The target was an SMI1/KNR4 family protein from Enterobacter.

Target sequence: MKYFLPILHTKRSGILTIDDYYKDLVVNKKILAENFIPFAIDGGGFPYCVGINDGAVCFCDLENQEEIYLEPNFEIFIGKIIPQDKAW

Starting nanobody sequence: DVQLVESGGGLVQAGGSLGLSCAASGTSAGYFKVGWYRQAPGKQREMVATSSRTGMTKYADSAKGRFTISRDNAKNTVYLQMNSLKPEDTAVYYCNYVQYVSSNYYEDYWGQGTQVTVSS

The two are predicted to dock like this:
């Protein structure tokens, strides 16, 4: 996972937001169903999504059209991607 | 207990169309990876079309452009629209539901199949 998508669009950064990815993947291209929210991307720009209805987190391999099921909810997912050795 | 019932099979002439349905019962509310597979006599079962939980679809090369998988989650039903049918499409068609429990564990379910026969 490369980074979390921002909620607010900033024109100066060129970084795409959650809304930009939702509009592209769900609304425009209709690659993903309406009940899924992209919230992060990997190095290839493929999205990590959370399902509104089930809360589950997945990774979407848009090249192979495959969903990789990751965790049953976002809290568990976040707990696994922030290693205990990553000090604040 | 999850049960899947396929319907919509039958005899159709080459070039014709057929719509298959798969109704699921005994599931809780949730989204599944779903798929259609087929098995012709003397051949191994092969993937025809799948739809991920997120709605991403994948088709076998032999089905691309002719077949469309879709679903109605409110009815717990998955569909396969088959157009421009060929005699080579003759097979028993099975629906498949996959329920992931964790990243390393899933349960899958299969229907009993519905026969599709395409005459030349």

All structures and binding effects described here were computed rather than measured, so however reasonable they seem, they remain predictions.

The first mutant, Ser52Lys/Thr54Phe (numbered sequentially along the chain), put a long cation and an aromatic ring into the binder's CDR2. The starting design served as the reference, the best design so far, but had no reliable placement on the target, so the old residues' contacts were unknown. The pair was expected to hurt binding, and the mutant could not be placed reliably either.

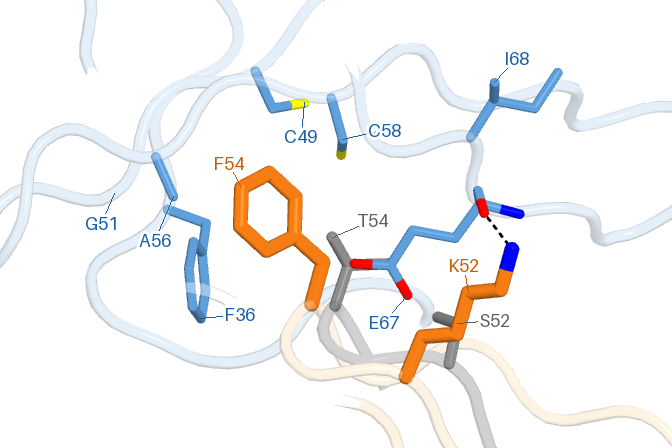
Ser52Lys/Thr54Phe, with old side chains in gray, new ones in orange, and target residues including Phe36, Cys58 and Glu67 in blue. In every panel, a dashed line is a polar contact in that particular model; the text follows the consensus of the predictions, so the two can differ.

Thr54Phe alone replaced a small hydroxyl-bearing side chain, with no known partner, by a large nonpolar one. This too was expected to hurt. No dependable contacts showed why, but phenylalanine was disfavored even without the lysine.

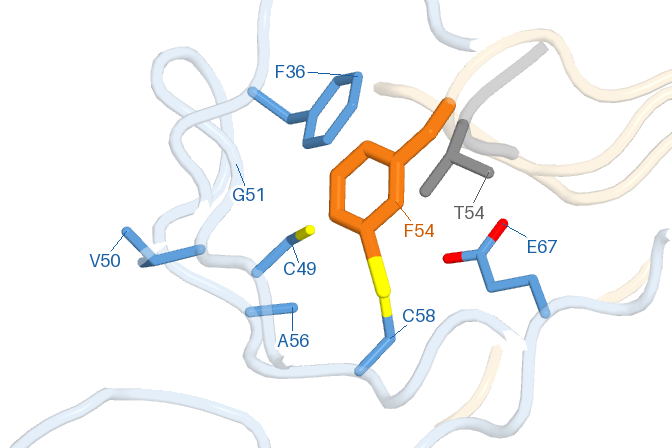
Thr54Phe with target residues including Phe36, Cys49, Cys58 and Glu67.

Met56His/Tyr100Val exchanged a flexible CDR2 side chain for a polar ring, and a CDR3 aromatic for a short branched group. Neither old residue had assignable contacts. The mutations were expected to hurt, and the uncertain structure offered no reason.

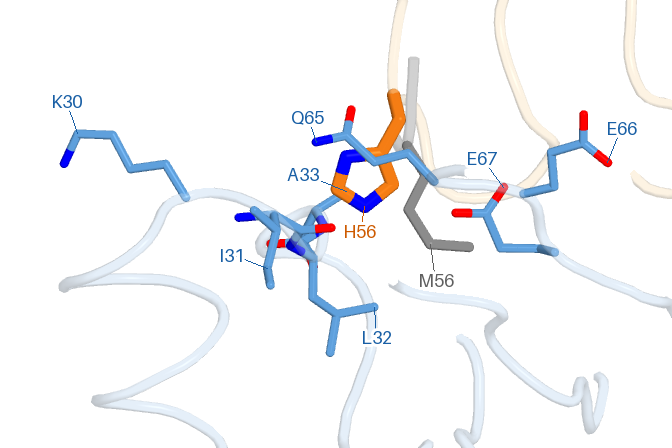
Met56His with target residues including Ile31, Leu32, Gln65 and Glu66.

Arg53Ser removed length and positive charge from a CDR2 residue whose partners were unknown. The serine was expected to hurt binding, and the binder's position remained unresolved.

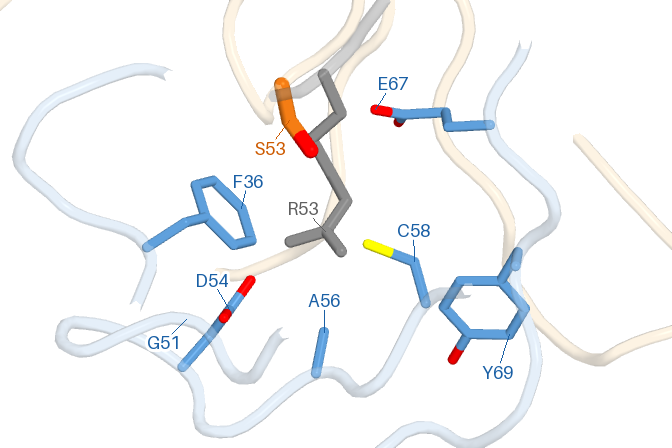
Arg53Ser with target residues including Phe36, Asp54 and Glu67.

Ser52Gly/Arg53Pro set the most flexible residue beside the most constrained, at CDR2 positions without established contacts. Binding was expected to stay about the same. No clear interface appeared, and the starting design remained the reference.

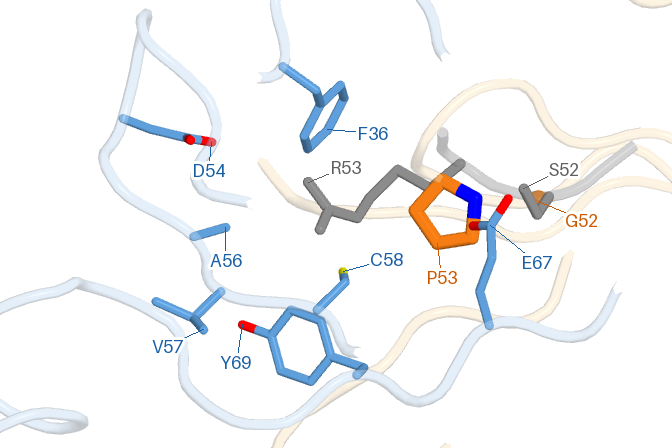
Ser52Gly/Arg53Pro with target residues including Phe36, Asp54, Glu67 and Tyr69.

Thr54Asp put a negative charge in place of the CDR2 threonine, whose partners were undefined. Like phenylalanine, aspartate was expected to hurt here, with no trustworthy contacts to account for it.

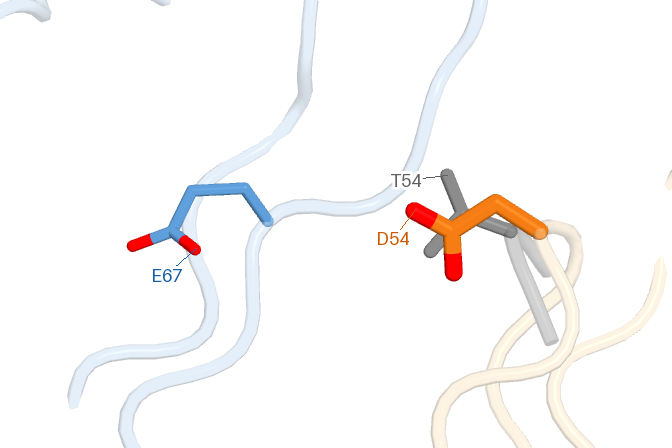
Thr54Asp with target Glu67, the old binder laid onto the new pose.

Arg53Tyr/Thr54Trp placed large aromatics side by side in CDR2, replacing residues with no known contacts. The combination was expected to hurt. Such rings can bury a lot of surface, but here they yielded no convincing interface.

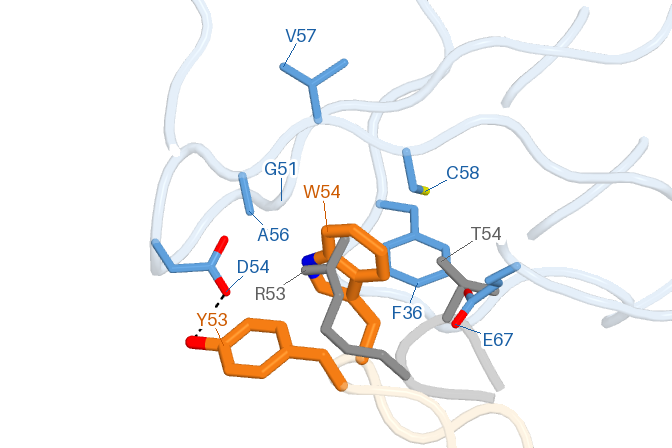
Arg53Tyr/Thr54Trp with target residues including Phe36, Asp54, Cys58 and Glu67.

Arg53Val/Ser103Arg in effect moved a positive charge from CDR2 to CDR3, between positions whose contacts were undetermined. The exchange was expected to hurt, and the complex stayed too uncertain to interpret.

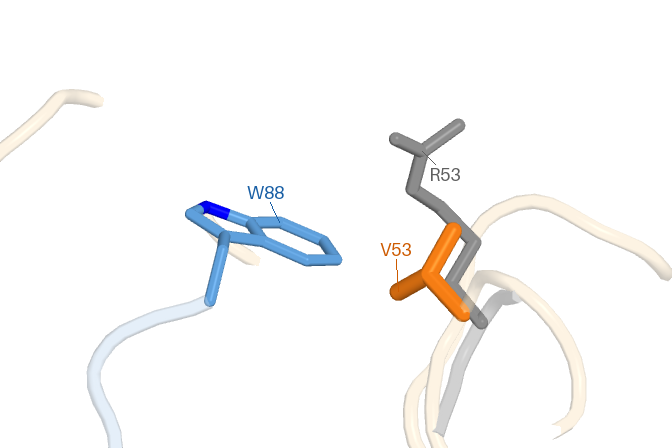
Arg53Val with target Trp88, the old binder superimposed on the new pose.

Tyr100Gly/Ser103Arg stripped a ring from CDR3 and added a long cation, again where no partners could be assigned. These mutations were expected to hurt. No reliable contacts emerged, and since Arg103 had come with another mutation each time, its own effect was unknown.

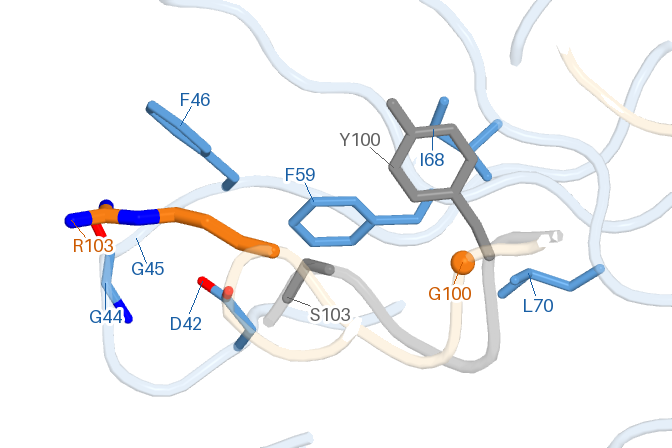
Tyr100Gly/Ser103Arg with target residues including Asp42, Phe46, Phe59 and Leu70, the old binder laid onto the new pose.

Ser103Ala removed only the hydroxyl of that CDR3 serine, which had no identified partner. It was expected to make little difference. The binder still lacked a settled position, and the alanine was not kept.

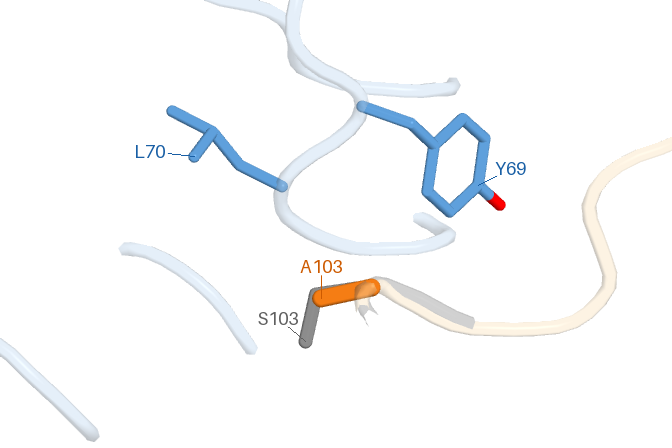
Ser103Ala with target Tyr69 and Leu70.

Arg53Tyr/Met56Glu made CDR2 more negative by removing a cation and adding a carboxylate, at sites with unknown contacts. The pair was expected to hurt, for reasons the unresolved interface could not reveal.

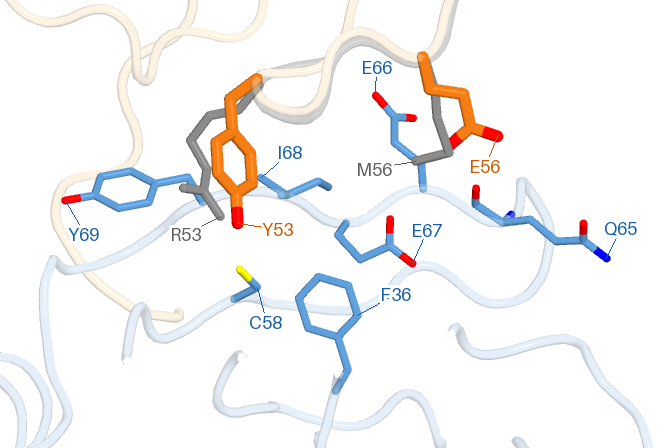
Arg53Tyr/Met56Glu with target residues including Phe36, Glu66 and Glu67, the old binder overlaid on the new pose.

Tyr31Arg/Tyr100Lys replaced tyrosines in CDR1 and CDR3, neither with defined partners, by flexible cations. Together they were expected to hurt. The mutant gave no credible contacts, and the starting design was still the reference.

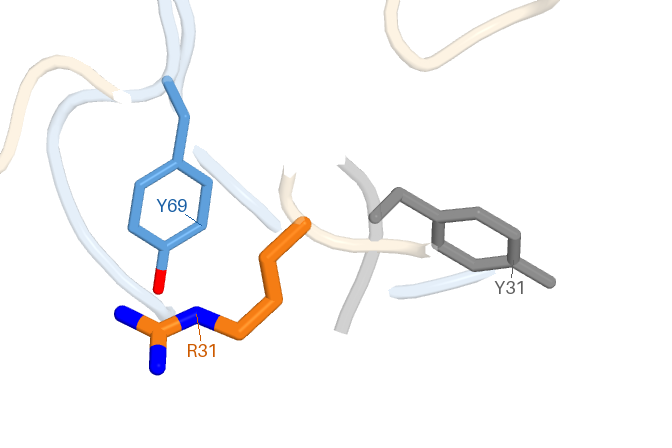
Tyr31Arg with target Tyr69, the old binder laid onto the new pose.

Arg53His/Ser103Pro brought a compact polar ring into CDR2 and a backbone constraint into CDR3, replacing residues with no assignable contacts. This pair was expected to help greatly, and the mutant became the reference.

The binder now had a defined site. Its His53 lay against target Phe36, hydrogen-bonded to target Asp54, and used its backbone to bond to target Glu67. Its Pro103 rested on the target's Tyr69, Leu70, Glu71 and Pro72, where a strand runs into a loop. Histidine probably suited a spot offering both an aromatic surface and a carboxylate, while proline may have stiffened CDR3 and supplied a small nonpolar face. Because they arrived together, neither could take the credit alone.

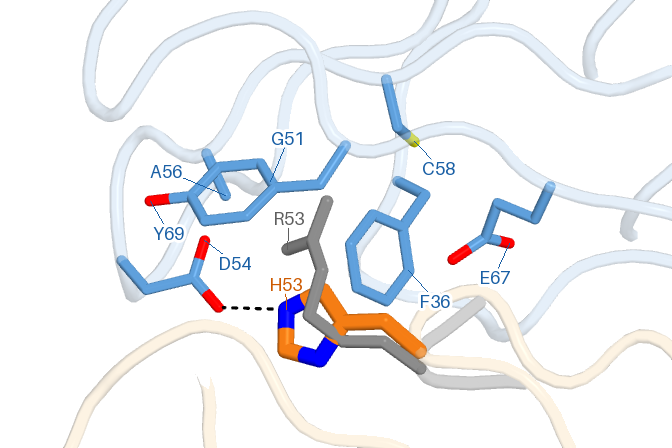
Arg53His with target residues including Phe36, Asp54, Glu67 and Tyr69.

Ser52Gly removed a CDR2 side chain that had pressed against target Glu67 and hydrogen-bonded to it. The mutation was expected to help, and it was carried into the reference.

Gly52 only grazed target Glu67, but other binder residues adjusted. Lys33 now leaned on that glutamate, and Met56 gained a backbone-to-backbone hydrogen bond with target Ile31 while losing its packing against target Leu32. The extra room or flexibility of glycine may have let the loop settle more favorably. Giving up a hydrogen bond can be worthwhile when the surrounding residues fit better as a result.

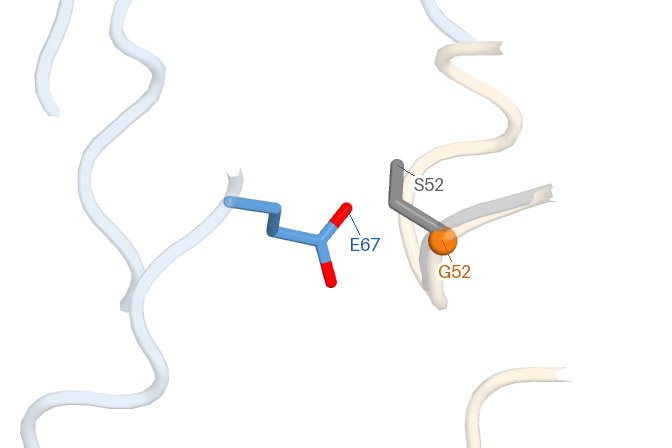
Ser52Gly with target Glu67.

His53Val put a branched hydrocarbon in place of the CDR2 histidine, which had touched target Phe36, bonded to target Asp54 and made a backbone bond to target Glu67. Valine was expected to hurt severely, so histidine stayed.

Val53 kept the Phe36 contact and the backbone bond but lost the bond to Asp54. Binder Tyr31 also left target Glu67 and Tyr69 for Phe36 and Asp54, and binder Thr54 gained contact with target Cys58. Nonpolar packing was apparently not enough at position 53, although the rearrangement of Tyr31 may have added to the cost.

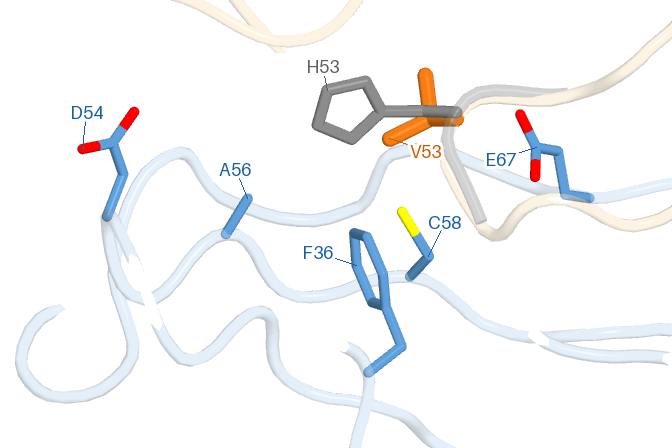
His53Val with target Phe36, Asp54, Ala56, Cys58 and Glu67.

Pro103Phe offered a larger, aromatic ring where the CDR3 proline had lain along the target from Tyr69 to Pro72. It was expected to hurt a great deal, and the reference kept proline. Despite its size, Phe103 merely brushed target Tyr69 and Leu70. The likely reason was shape: proline's compact ring and restricted backbone may have held the loop close to the strand in a way phenylalanine could not.

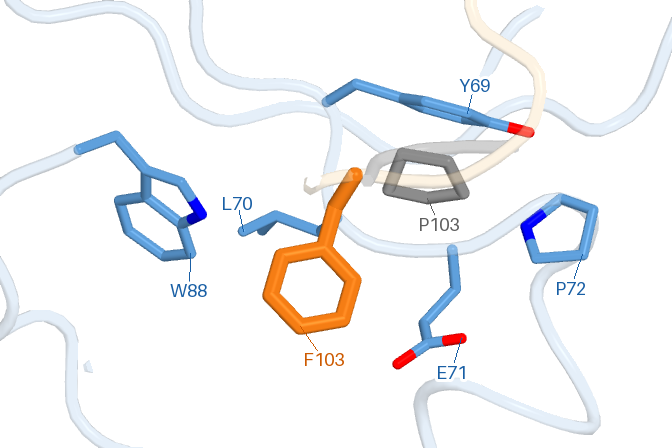
Pro103Phe with target Tyr69, Leu70, Glu71, Pro72 and Trp88.

Tyr31Ile/Tyr100Gln altered CDR1 and CDR3 together. Binder Tyr31 had hydrogen-bonded to target Glu67 and lain against both Glu67 and Tyr69, while binder Tyr100 had also touched target Tyr69. The mutations were expected to hurt and were dropped.

Ile31 met target Ala56 and Tyr69, and Gln100 still reached Tyr69, but position 31 no longer engaged Glu67. Binder Lys33 also lost its packing against that glutamate and its bond to the glutamate's backbone, while binder Thr54 gained contact with target Cys58. Losing polar bonds without replacing them was a plausible cause, though the effects of the two mutations could not be separated.

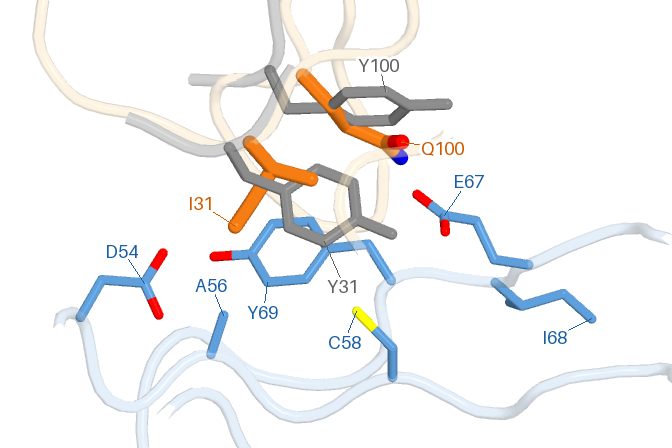
Tyr31Ile/Tyr100Gln with target residues including Ala56, Glu67 and Tyr69.

Tyr31Arg/Tyr106Arg added positive charges to CDR1 and CDR3. Binder Tyr31 had been bonded to target Glu67 and in contact with target Tyr69, whereas Tyr106 had no consistent partner on the target. This pair was expected to help, and the mutant became the reference.

Arg31 formed a salt bridge with target Asp54 and hydrogen-bonded to target Tyr69 and to the backbones of Asp54 and Pro72. It also lay against the target's Ala56, Tyr69 and Pro72, while Arg106 only skimmed Tyr69. Elsewhere in the binder, Lys33 again lost its hold on target Glu67, but Tyr100 now touched and hydrogen-bonded to that residue, and Thr54 reached target Cys58.

The contacts suggested Arg31 as the main contributor, its long stem suited to packing and its charged tip to several oxygen acceptors, but no mutant isolated it. The same mutation had been expected to hurt when paired with Tyr100Lys in the starting design, so any benefit may have depended on keeping Tyr100 or on an interface already in place.

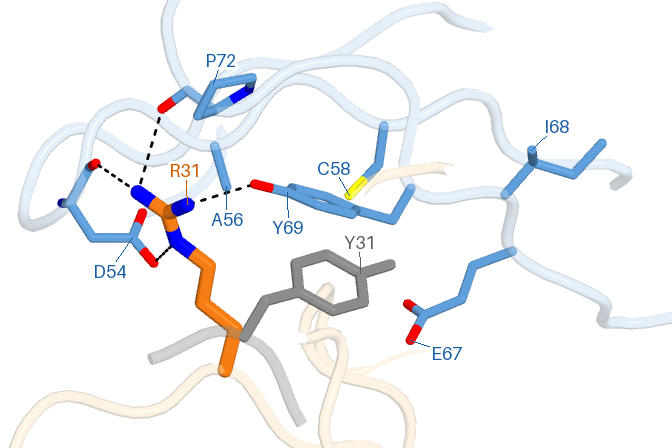
Tyr31Arg with target residues including Asp54, Ala56, Tyr69 and Pro72.

The best design overall was this last reference, Tyr31Arg/Ser52Gly/Arg53His/Ser103Pro/Tyr106Arg. Relative to the start, its mutations were together expected to help greatly, and its interface was predicted with confidence.

Final sequence: DVQLVESGGGLVQAGGSLGLSCAASGTSAGRFKVGWYRQAPGKQREMVATSGHTGMTKYADSAKGRFTISRDNAKNTVYLQMNSLKPEDTAVYYCNYVQYVSPNYREDYWGQGTQVTVSS

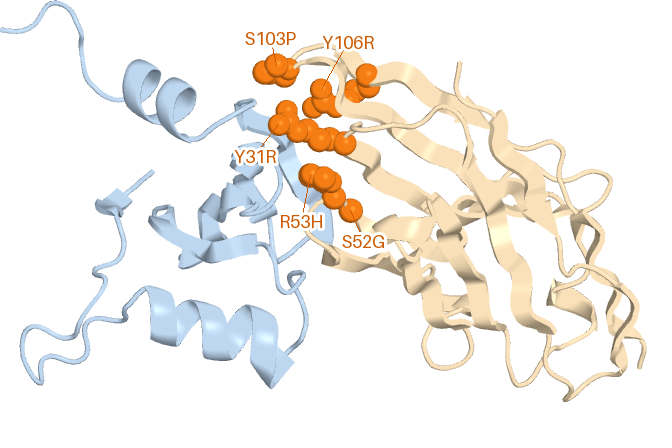
The whole final complex, with the target in pale blue, the binder in pale orange, and side chains that differ from the start as orange spheres.

The predictions favored a binder that covered the target's strand from Gln65 to Glu71 and the nearby Phe36 and Asp54, combining close packing with polar partners for the acidic residues. At binder position 53 they favored histidine, which could both touch Phe36 and bond to Asp54. At position 31 they favored a long cation reaching Asp54, at least alongside Tyr100 and Arg106. Position 103 did best with a compact, rigid proline against target Tyr69 and Leu70, and position 52 with glycine, which appeared to give its neighbors room.

Unchanged binder residues carried the rest of the modelled interface. The small, polar Thr54 and the aromatic Tyr100 both hydrogen-bonded to target Glu67, with Thr54 also fitting against target Phe36, Cys58 and Cys60. The flexible Met56 spread over target Ile31, Cys60 and Gln65 to Glu67, and the positive Lys58 formed a salt bridge with target Glu66. The backbones of Thr54 and Met56 paired with those of target Ala33 and Ile31, respectively.

The predictions argued against a nonpolar valine at binder position 53, a bulky aromatic at 103, and mutations that took polar partners from target Glu67 without replacing them. Large rings or an acid at binder position 54, and every pair that removed Met56 or Tyr100, were also disfavored, although most of that evidence came from designs with no reliable placement on the target.